Designing a minibinder against a WYL domain-containing protein from Maricaulis sp.

Target sequence: MAVFFEMTPNEAILLLRFEGKISRKEILATAECASDYIRFTRRHFAIIDASLQTITADDHDTAVYWYGGLSQLPAGCRIAYVPPIASAPSRAKLISRAAADNGHRLLVYECINEATEWIRFEYDRAETIAAE

Starting binder, 75 residues: MSIDEQIKELEKELQELMEENKKSGDKDDDDYSEQLDYVKKKLEEVKSMPDDKKKYKILEIRYDVMFLQLVMKNQ

The predicted pose of the binder on its target:
Amino acid sequence: MAVFFEMTPNEAILLLRFEGKISRKEILATAECASDYIRFTRRHFAIIDASLQTITADDHDTAVYWYGGLSQLPAGCRIAYVPPIASAPSRAKLISRAAADNGHRLLVYECINEATEWIRFEYDRAETIAAE
Amino acid sequence: MSIDEQIKELEKELQELMEENKKSGDKDDDDYSEQLDYVKKKLEEVKSMPDDKKKYKILEIRYDVMFLQLVMKNQ
């Protein structure tokens, strides 16, 4: 069971990688660290790779944890989420709704390469506009 | 604070976490040995990186350490 803080190589965009079973205390610590990272770097983008996570929370706890964590982030984040392989589509809908309710745009991808490609495209677009 | 000073600070914090992990290491749910070893490896690798890569890698490691501090010290 592990949570790893990583970055995209050139953009330094937050990449959270979950492996195994993730406890409640680990989820809460992740939300605090992710919020601090995004506020500090001012990069309102994240990739969440849960492909190797083992789901132990039911839908109620999933909604509570995600809503709580997403509410801590600055509004307007773009988030690419790669769910665990065995996760139900209804779980991804709960997570996307929690993101939208907190002012974020969360899109679900089947693999990390697609998730990373979308986030990099959005980041590069934002950088191009700021440079003009 | 210089890059070398930041690395030494992180090494000290990591050593403290390793000592704390040994005190509670009999419980499987609270054993962070593998994650601590992974962070230690990152910290050794950063020493040989070009300076422009060092600052982002140090930031990454700082958040790994902050995470471990939160889960190991706050119970």

The target site joins strand residues, notably A2 to M7, with a helical face running from K25 to F40. The binder meets it with its second and third helices and a loop. Every structure and binding effect described here is computed, and nothing has been measured.

Each mutant is compared with the reference, the best design so far, which at first is the starting binder. Swapped residues always belong to the binder, and the partners they touch belong to the target.

What happens with Y56L, which replaces a third-helix tyrosine resting against target M7?

Prediction: The swap is predicted to boost binding. Leucine keeps M7 and also reaches target P9 and A12, while binder E60 gains a hydrogen bond to the M7 backbone. An aliphatic chain probably settles into this nonpolar patch more easily than a rigid ring. This mutant becomes the reference.

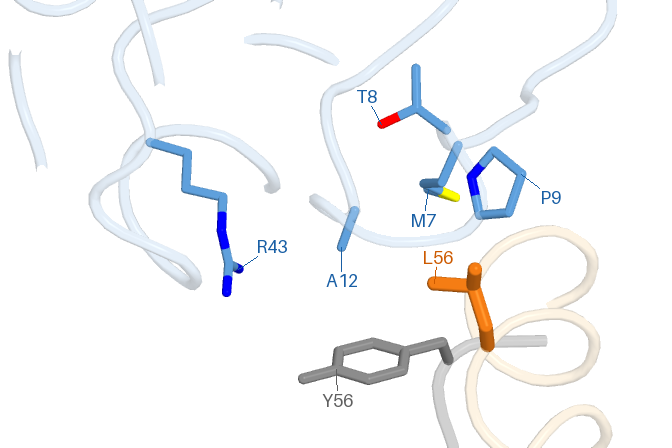
Y56L near target M7, P9 and A12, with the old side chain gray, the new one orange and target residues blue. In every panel, a dashed line is a polar contact in that particular model; some don't hold up in repeat predictions, and the text doesn't count them.

How do Q35T, Y38H, L59M and F67W fare together? In the second helix, Q35 touches target A2 and hydrogen-bonds to the V3 backbone, while Y38 touches F4 and hydrogen-bonds to R17. In the third, L59 meets target Y37 and F40, and F67 lies against V3, F5, E26 and A29.

Prediction: Modelled binding gets a boost. T35 touches target A2 and F4, H38 keeps only F4, and M59 moves to M7. W67 retains the phenylalanine's partners, adds A2, T30 and C33, and hydrogen-bonds to T30 and the E26 backbone. Its larger ring and NH donor plausibly suit the space between strand and helix, though no swap can be credited alone. All four enter the reference.

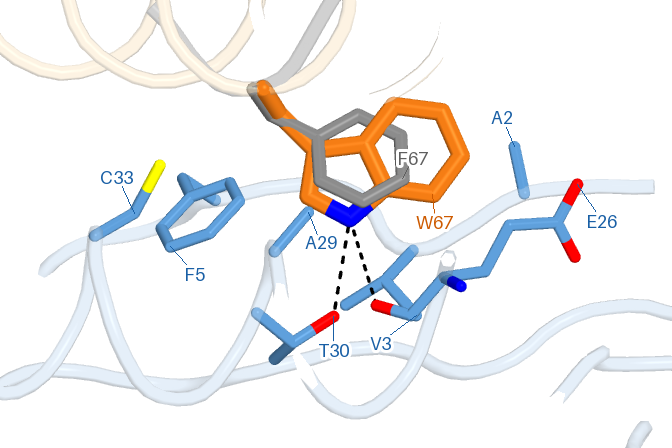
F67W among target A2, V3, F5, E26, A29, T30 and C33.

What about H38L, E60Y, Y63V and W67N? H38 touches target F4, and E60 runs along F5, E6 and M7. Y63 sits among target F5, C33, D36 and Y37, hydrogen-bonding to D36, and W67 spans strand and helix.

Prediction: Binding is predicted to diminish sharply. The binder shifts: L38 has no steady partner, Y60 keeps only target M7, V63 loses C33 and D36, and N67 holds only F5. Shrinking both central aromatics probably leaves too little to grip the target helix. The reference stays.

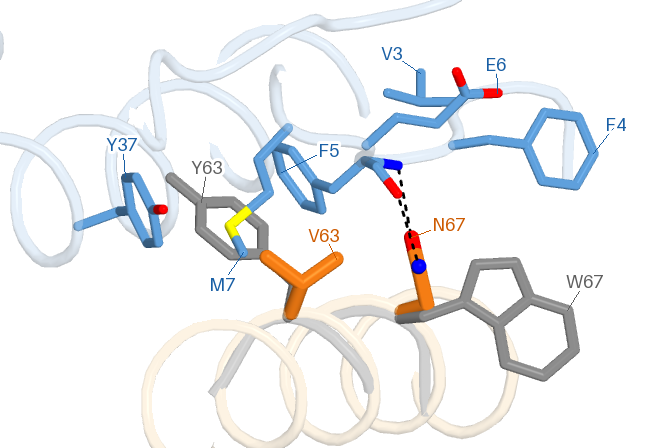
W67N and Y63V near target V3, F5, M7 and Y37, with the old binder laid onto the new pose.

Does L70V matter, given that this third-helix leucine leans on target A29 and E32?

Prediction: Computed binding is essentially unchanged, so L70 stays. Valine reaches the same partners, suggesting that a smaller hydrophobic group suffices. Binder W67 loses its contacts with target C33 and the E26 backbone, apparently at little cost.

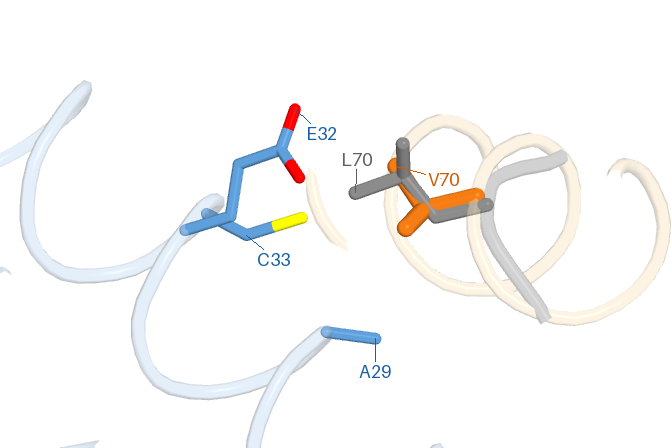
L70V beside target A29, E32 and C33.

What follows from K42R, L56V, E60N and Y63V? K42, in the second helix, hydrogen-bonds to the target F5 backbone. L56 covers target M7, P9 and A12, E60 bonds to the M7 backbone, and Y63 links F5 to the target helix.

Prediction: This set is expected to diminish binding greatly, and it is dropped. The binder cannot be placed reliably, so its new contacts are unknown. Shortening several side chains along the third helix may remove too much support.

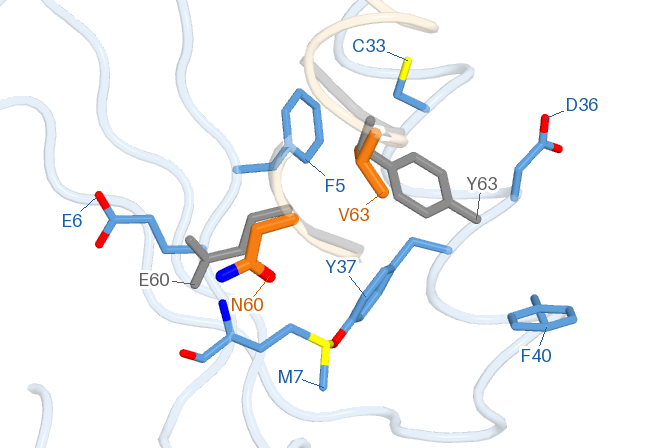
Y63V and E60N with target F5, M7, D36 and Y37.

Now take Y32L, Y63P, D64G and L70F. Y32 hydrogen-bonds to target E26 and D64 to the F5 backbone, while Y63 bonds to D36 and L70 rests on A29 and E32. How does the mutant compare?

Prediction: Predicted binding diminishes steeply, and the reference holds. L32 and G64 only graze their partners, P63 keeps just target F5, and F70 retains A29 and E32. Proline and glycine both tend to destabilize helices, so placing them side by side may compound the lost contacts.

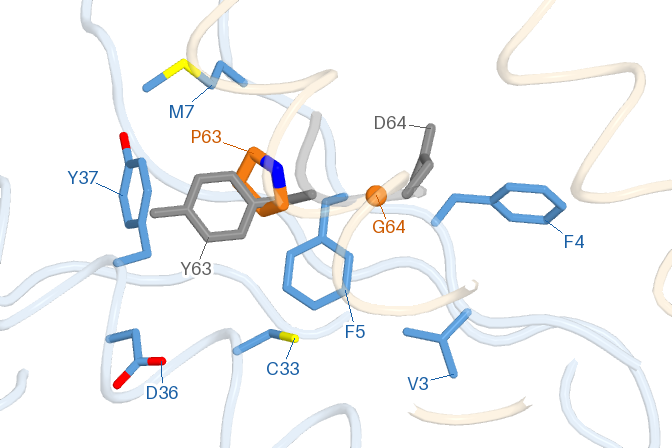
Y63P and D64G near target F5, C33, D36 and Y37.

What do K42Y, Y63K, D64A and L70D do? K42 and D64 both bond to the target F5 backbone, Y63 lies against F5, C33, D36 and Y37, and L70 meets A29 and E32.

Prediction: They are predicted to diminish binding severely and are discarded. No trustworthy arrangement of the complex emerges. Possible causes include a charge replacing the ring at 63, the loss of a backbone partner at 64, and an aspartate placed near acidic target E32.

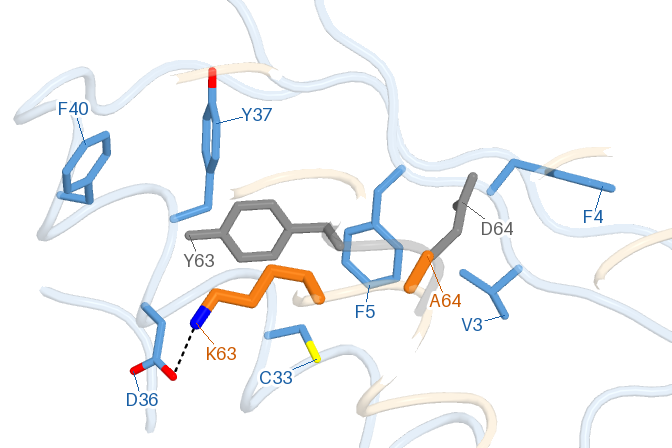
Y63K and D64A near target F5, C33, D36 and Y37.

How about E34M, L56F, M66F and L70M? E34, in the second helix, only brushes target M1. L56 covers target M7, P9 and A12, M66 touches C33, and L70 touches A29 and E32.

Prediction: Modelled binding is much diminished, leaving the reference in place. M34 finds no lasting partner, F66 adds target D36, and M70 keeps the leucine's contacts. F56 holds only A12, which fits the idea that a ring sits poorly here, although the other swaps may contribute.

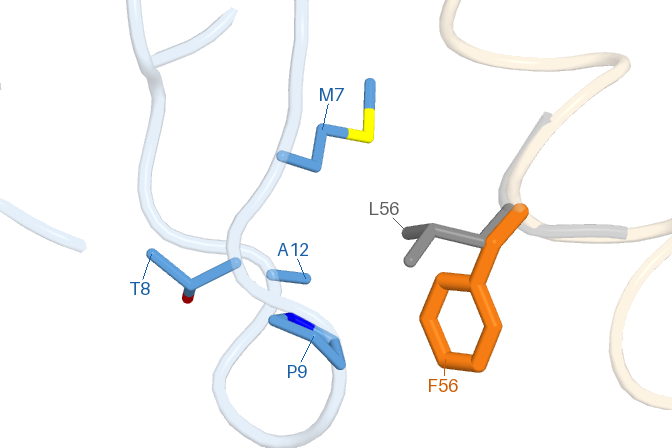
L56F beside target M7, P9 and A12.

What if L56I alone rearranges the branching of the side chain over target M7, P9 and A12?

Prediction: No real change in binding is predicted, and leucine is kept. Isoleucine loses target M7 but retains P9 and A12, which seems to be enough.

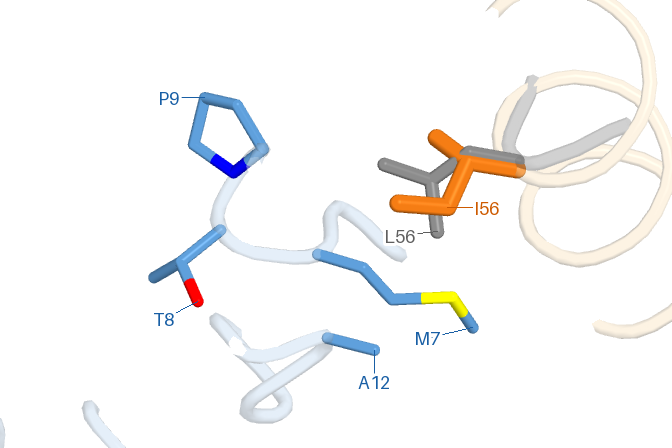
L56I beside target M7, P9 and A12.

Consider D30N, V39R, E60Q and L70P. Loop residue D30 forms a salt bridge with target K25, and second-helix V39 skims F4. E60 bonds to the target M7 backbone, and L70 rests on A29 and E32. Which way does binding move?

Prediction: It is expected to diminish markedly, so none is adopted. N30 hydrogen-bonds to target K25 and R39 to the V3 backbone. Q60 stays along the strand but loses its hydrogen bond, and P70 hardly reaches A29. That lost bond and a proline-distorted helix are both plausible causes.

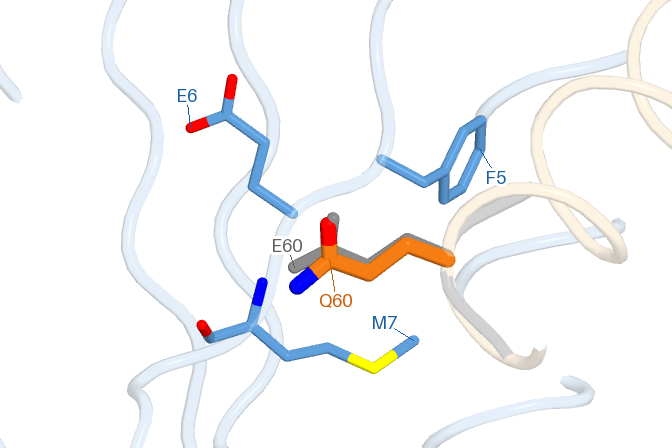
E60Q alongside target F5, E6 and M7.

What comes of Y32K, T35A, D64N and L70I? Y32 bonds to target E26, T35 touches A2 and F4, D64 bonds to the F5 backbone, and L70 touches A29 and E32.

Prediction: Computed binding holds about level, and the reference is retained. K32 forms a salt bridge with target E26 and bonds to the M1 backbone. A35 keeps F4, while N64 and I70 preserve their predecessors' contacts. The salt bridge from binder D30 disappears, so gains and losses may cancel.

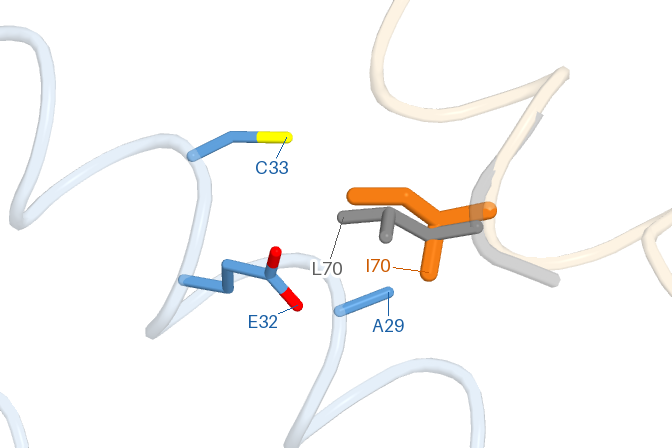
L70I beside target A29, E32 and C33.

What is the effect of Y63R alone, where tyrosine touches target F5, C33 and Y37 and hydrogen-bonds to D36?

Prediction: The swap is predicted to diminish binding strongly, and Y63 stays. Arginine makes a salt bridge with target D36 and keeps F5 and Y37, but loses C33. Binder D30 and Y32 also lose their bonds to the target. A charge pair seemingly cannot replace the fit of the ring.

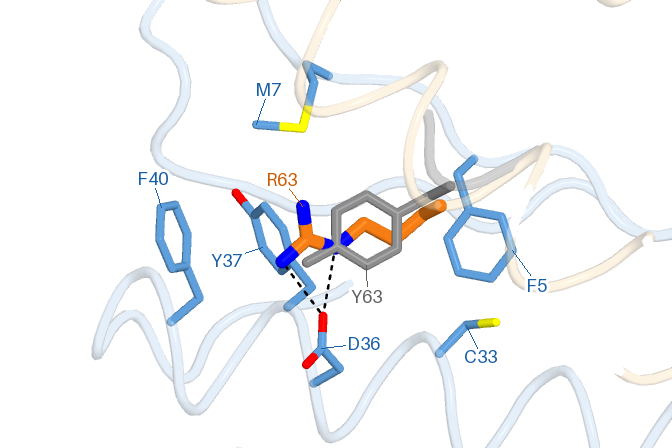
Y63R among target F5, C33, D36 and Y37.

How do Y32M, T35K, L56E and Y63F perform? Y32 and Y63 hydrogen-bond to target E26 and D36 respectively, T35 touches A2 and F4, and L56 covers M7, P9 and A12.

Prediction: Predicted binding diminishes substantially, and the mutant is set aside. M32 has no stable contact, K35 trades target F4 for the V3 backbone, and E56 keeps only P9. F63 preserves the ring contacts but cannot hydrogen-bond to D36. The missing hydroxyl may matter, as may an acid on the nonpolar patch, but this mutant cannot separate them.

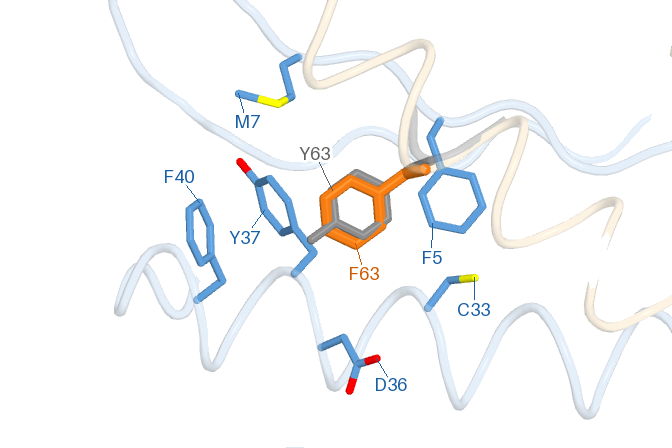
Y63F among target F5, C33, D36 and Y37.

What does R62H do to a third-helix position with no consistent target partner?

Prediction: Modelled binding stays much the same, so R62 remains. Histidine finds no steady partner either, which probably explains the indifference.

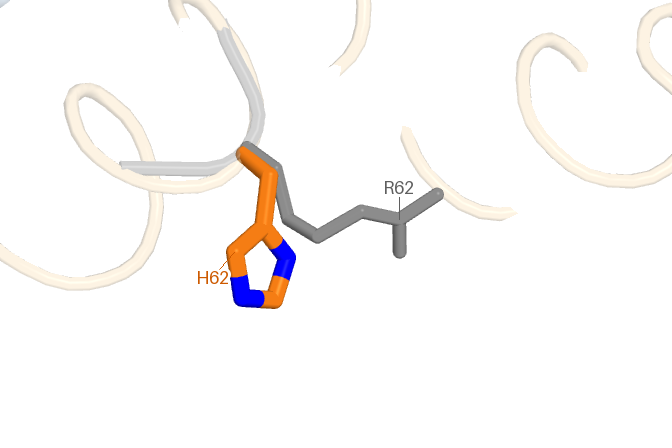
R62H, with no target residue close enough to be drawn.

And D30E, which lengthens the loop acid paired with target K25?

Prediction: Binding is predicted to be about equal, and D30 is kept. Glutamate makes the same salt bridge, presumably because the loop and the lysine can both adjust.

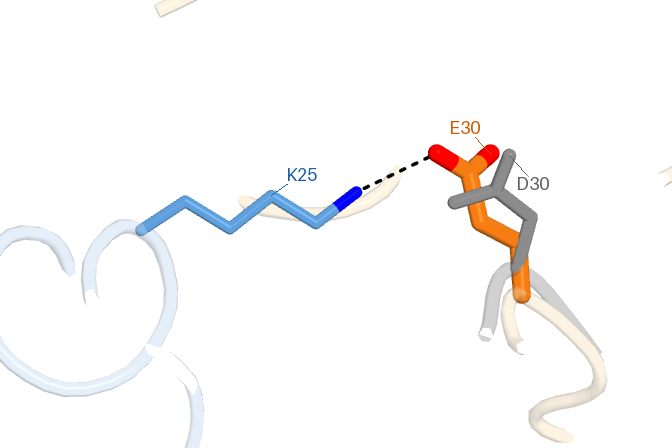
D30E beside target K25.

What happens when E60R reverses the charge of the residue that lines target F5, E6 and M7 and bonds to the M7 backbone?

Prediction: Computed binding diminishes heavily, so E60 stays. Arginine still bonds to that backbone but loses target F5, and binder D30, Y32 and K42 lose their polar links. With acidic target E6 nearby, simple charge matching does not explain this. The longer side chain may disturb how the binder seats.

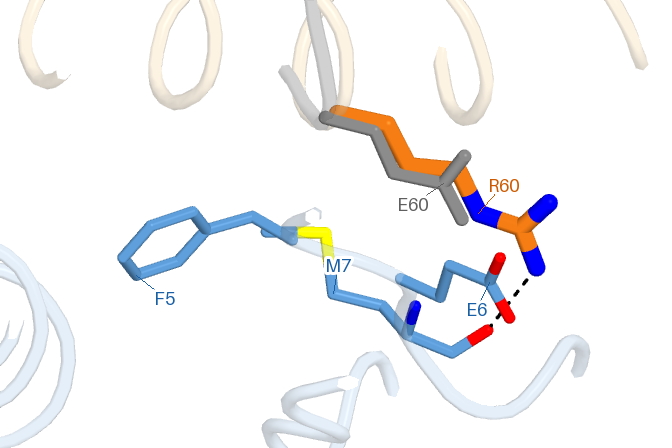
E60R alongside target F5, E6 and M7.

How does H38F change things, where histidine rests on target F4?

Prediction: Expected binding scarcely moves, and H38 remains. Phenylalanine touches F4 too, suggesting that either ring can cover it.

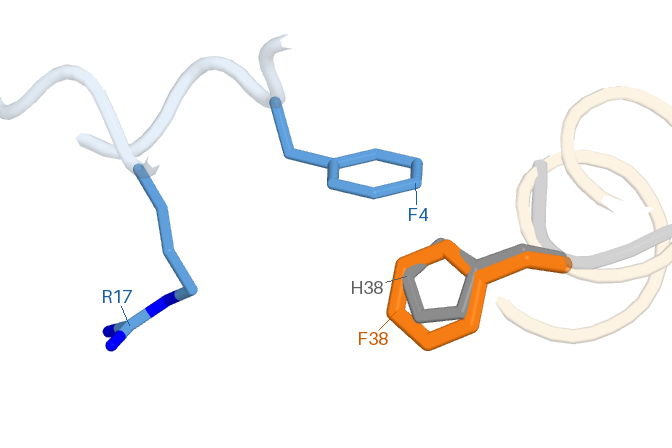
H38F near target F4 and R17.

What about Y63W, a larger ring in place of the tyrosine that touches target F5, C33 and Y37 and bonds to D36?

Prediction: A large drop is predicted, with binding diminished enough to leave the reference clearly ahead. Tryptophan keeps the D36 hydrogen bond and adds target F40, but binder D30, Y32 and V71 lose their bonds to target K25 and E26. The extra bulk may lever that end of the interface away.

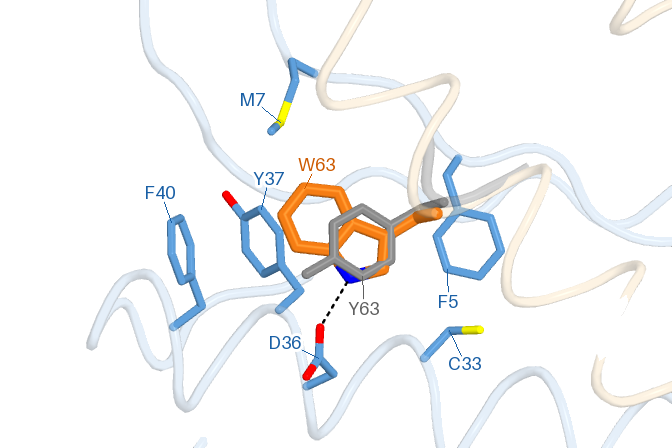
Y63W among target F5, C33, D36, Y37 and F40.

What results from L56R, which brings a charge to the leucine's place over target M7, P9 and A12?

Prediction: Modelled binding is roughly unaffected, and L56 is kept. Arginine loses target A12 but still touches M7 and P9, probably with its aliphatic stem while the charged tip stays in water.

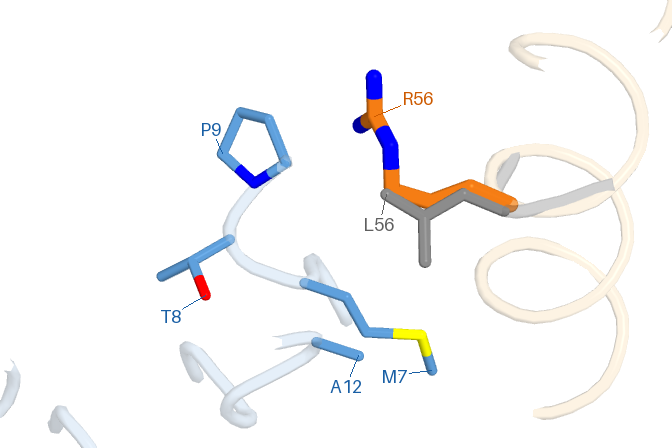
L56R beside target M7, P9 and A12.

The best design overall carries Q35T, Y38H, Y56L, L59M and F67W. It is predicted to bind better than the starting binder, and its interface is modelled with confidence.

Final sequence: MSIDEQIKELEKELQELMEENKKSGDKDDDDYSETLDHVKKKLEEVKSMPDDKKKLKIMEIRYDVMWLQLVMKNQ

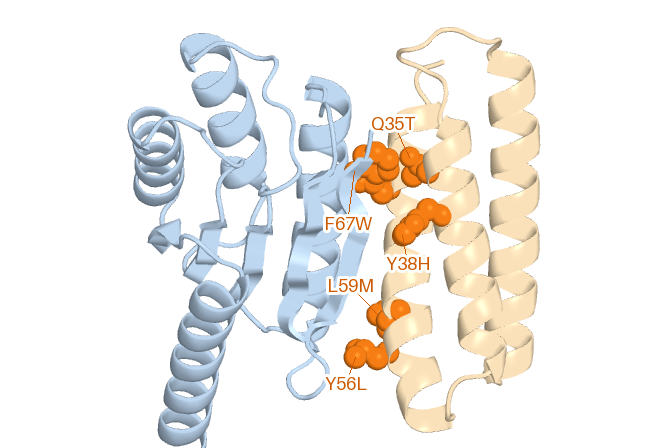
The final complex, with the target pale blue, the binder pale orange and the side chains that differ from the start as orange spheres.

The predictions favor an interface built on the binder's third helix. Position 63 wants tyrosine, with its ring against target F5, C33 and Y37 and its hydroxyl toward D36. Glutamate at 60 lines the target strand, and aspartate or asparagine at 64 bonds to the F5 backbone. Tryptophan at 67 spans strand and helix, though it was only introduced alongside other swaps. Position 56 favors leucine, isoleucine or arginine's long stem near target P9.

The edges are more forgiving in these models: leucine, valine or isoleucine at 70, histidine or phenylalanine at 38, and either acid at 30. The predictions argue most directly against arginine or tryptophan at 63 and arginine at 60. With less certainty, they also disfavor a ring at 56, small residues at 63 and 67, and proline or glycine within the third helix.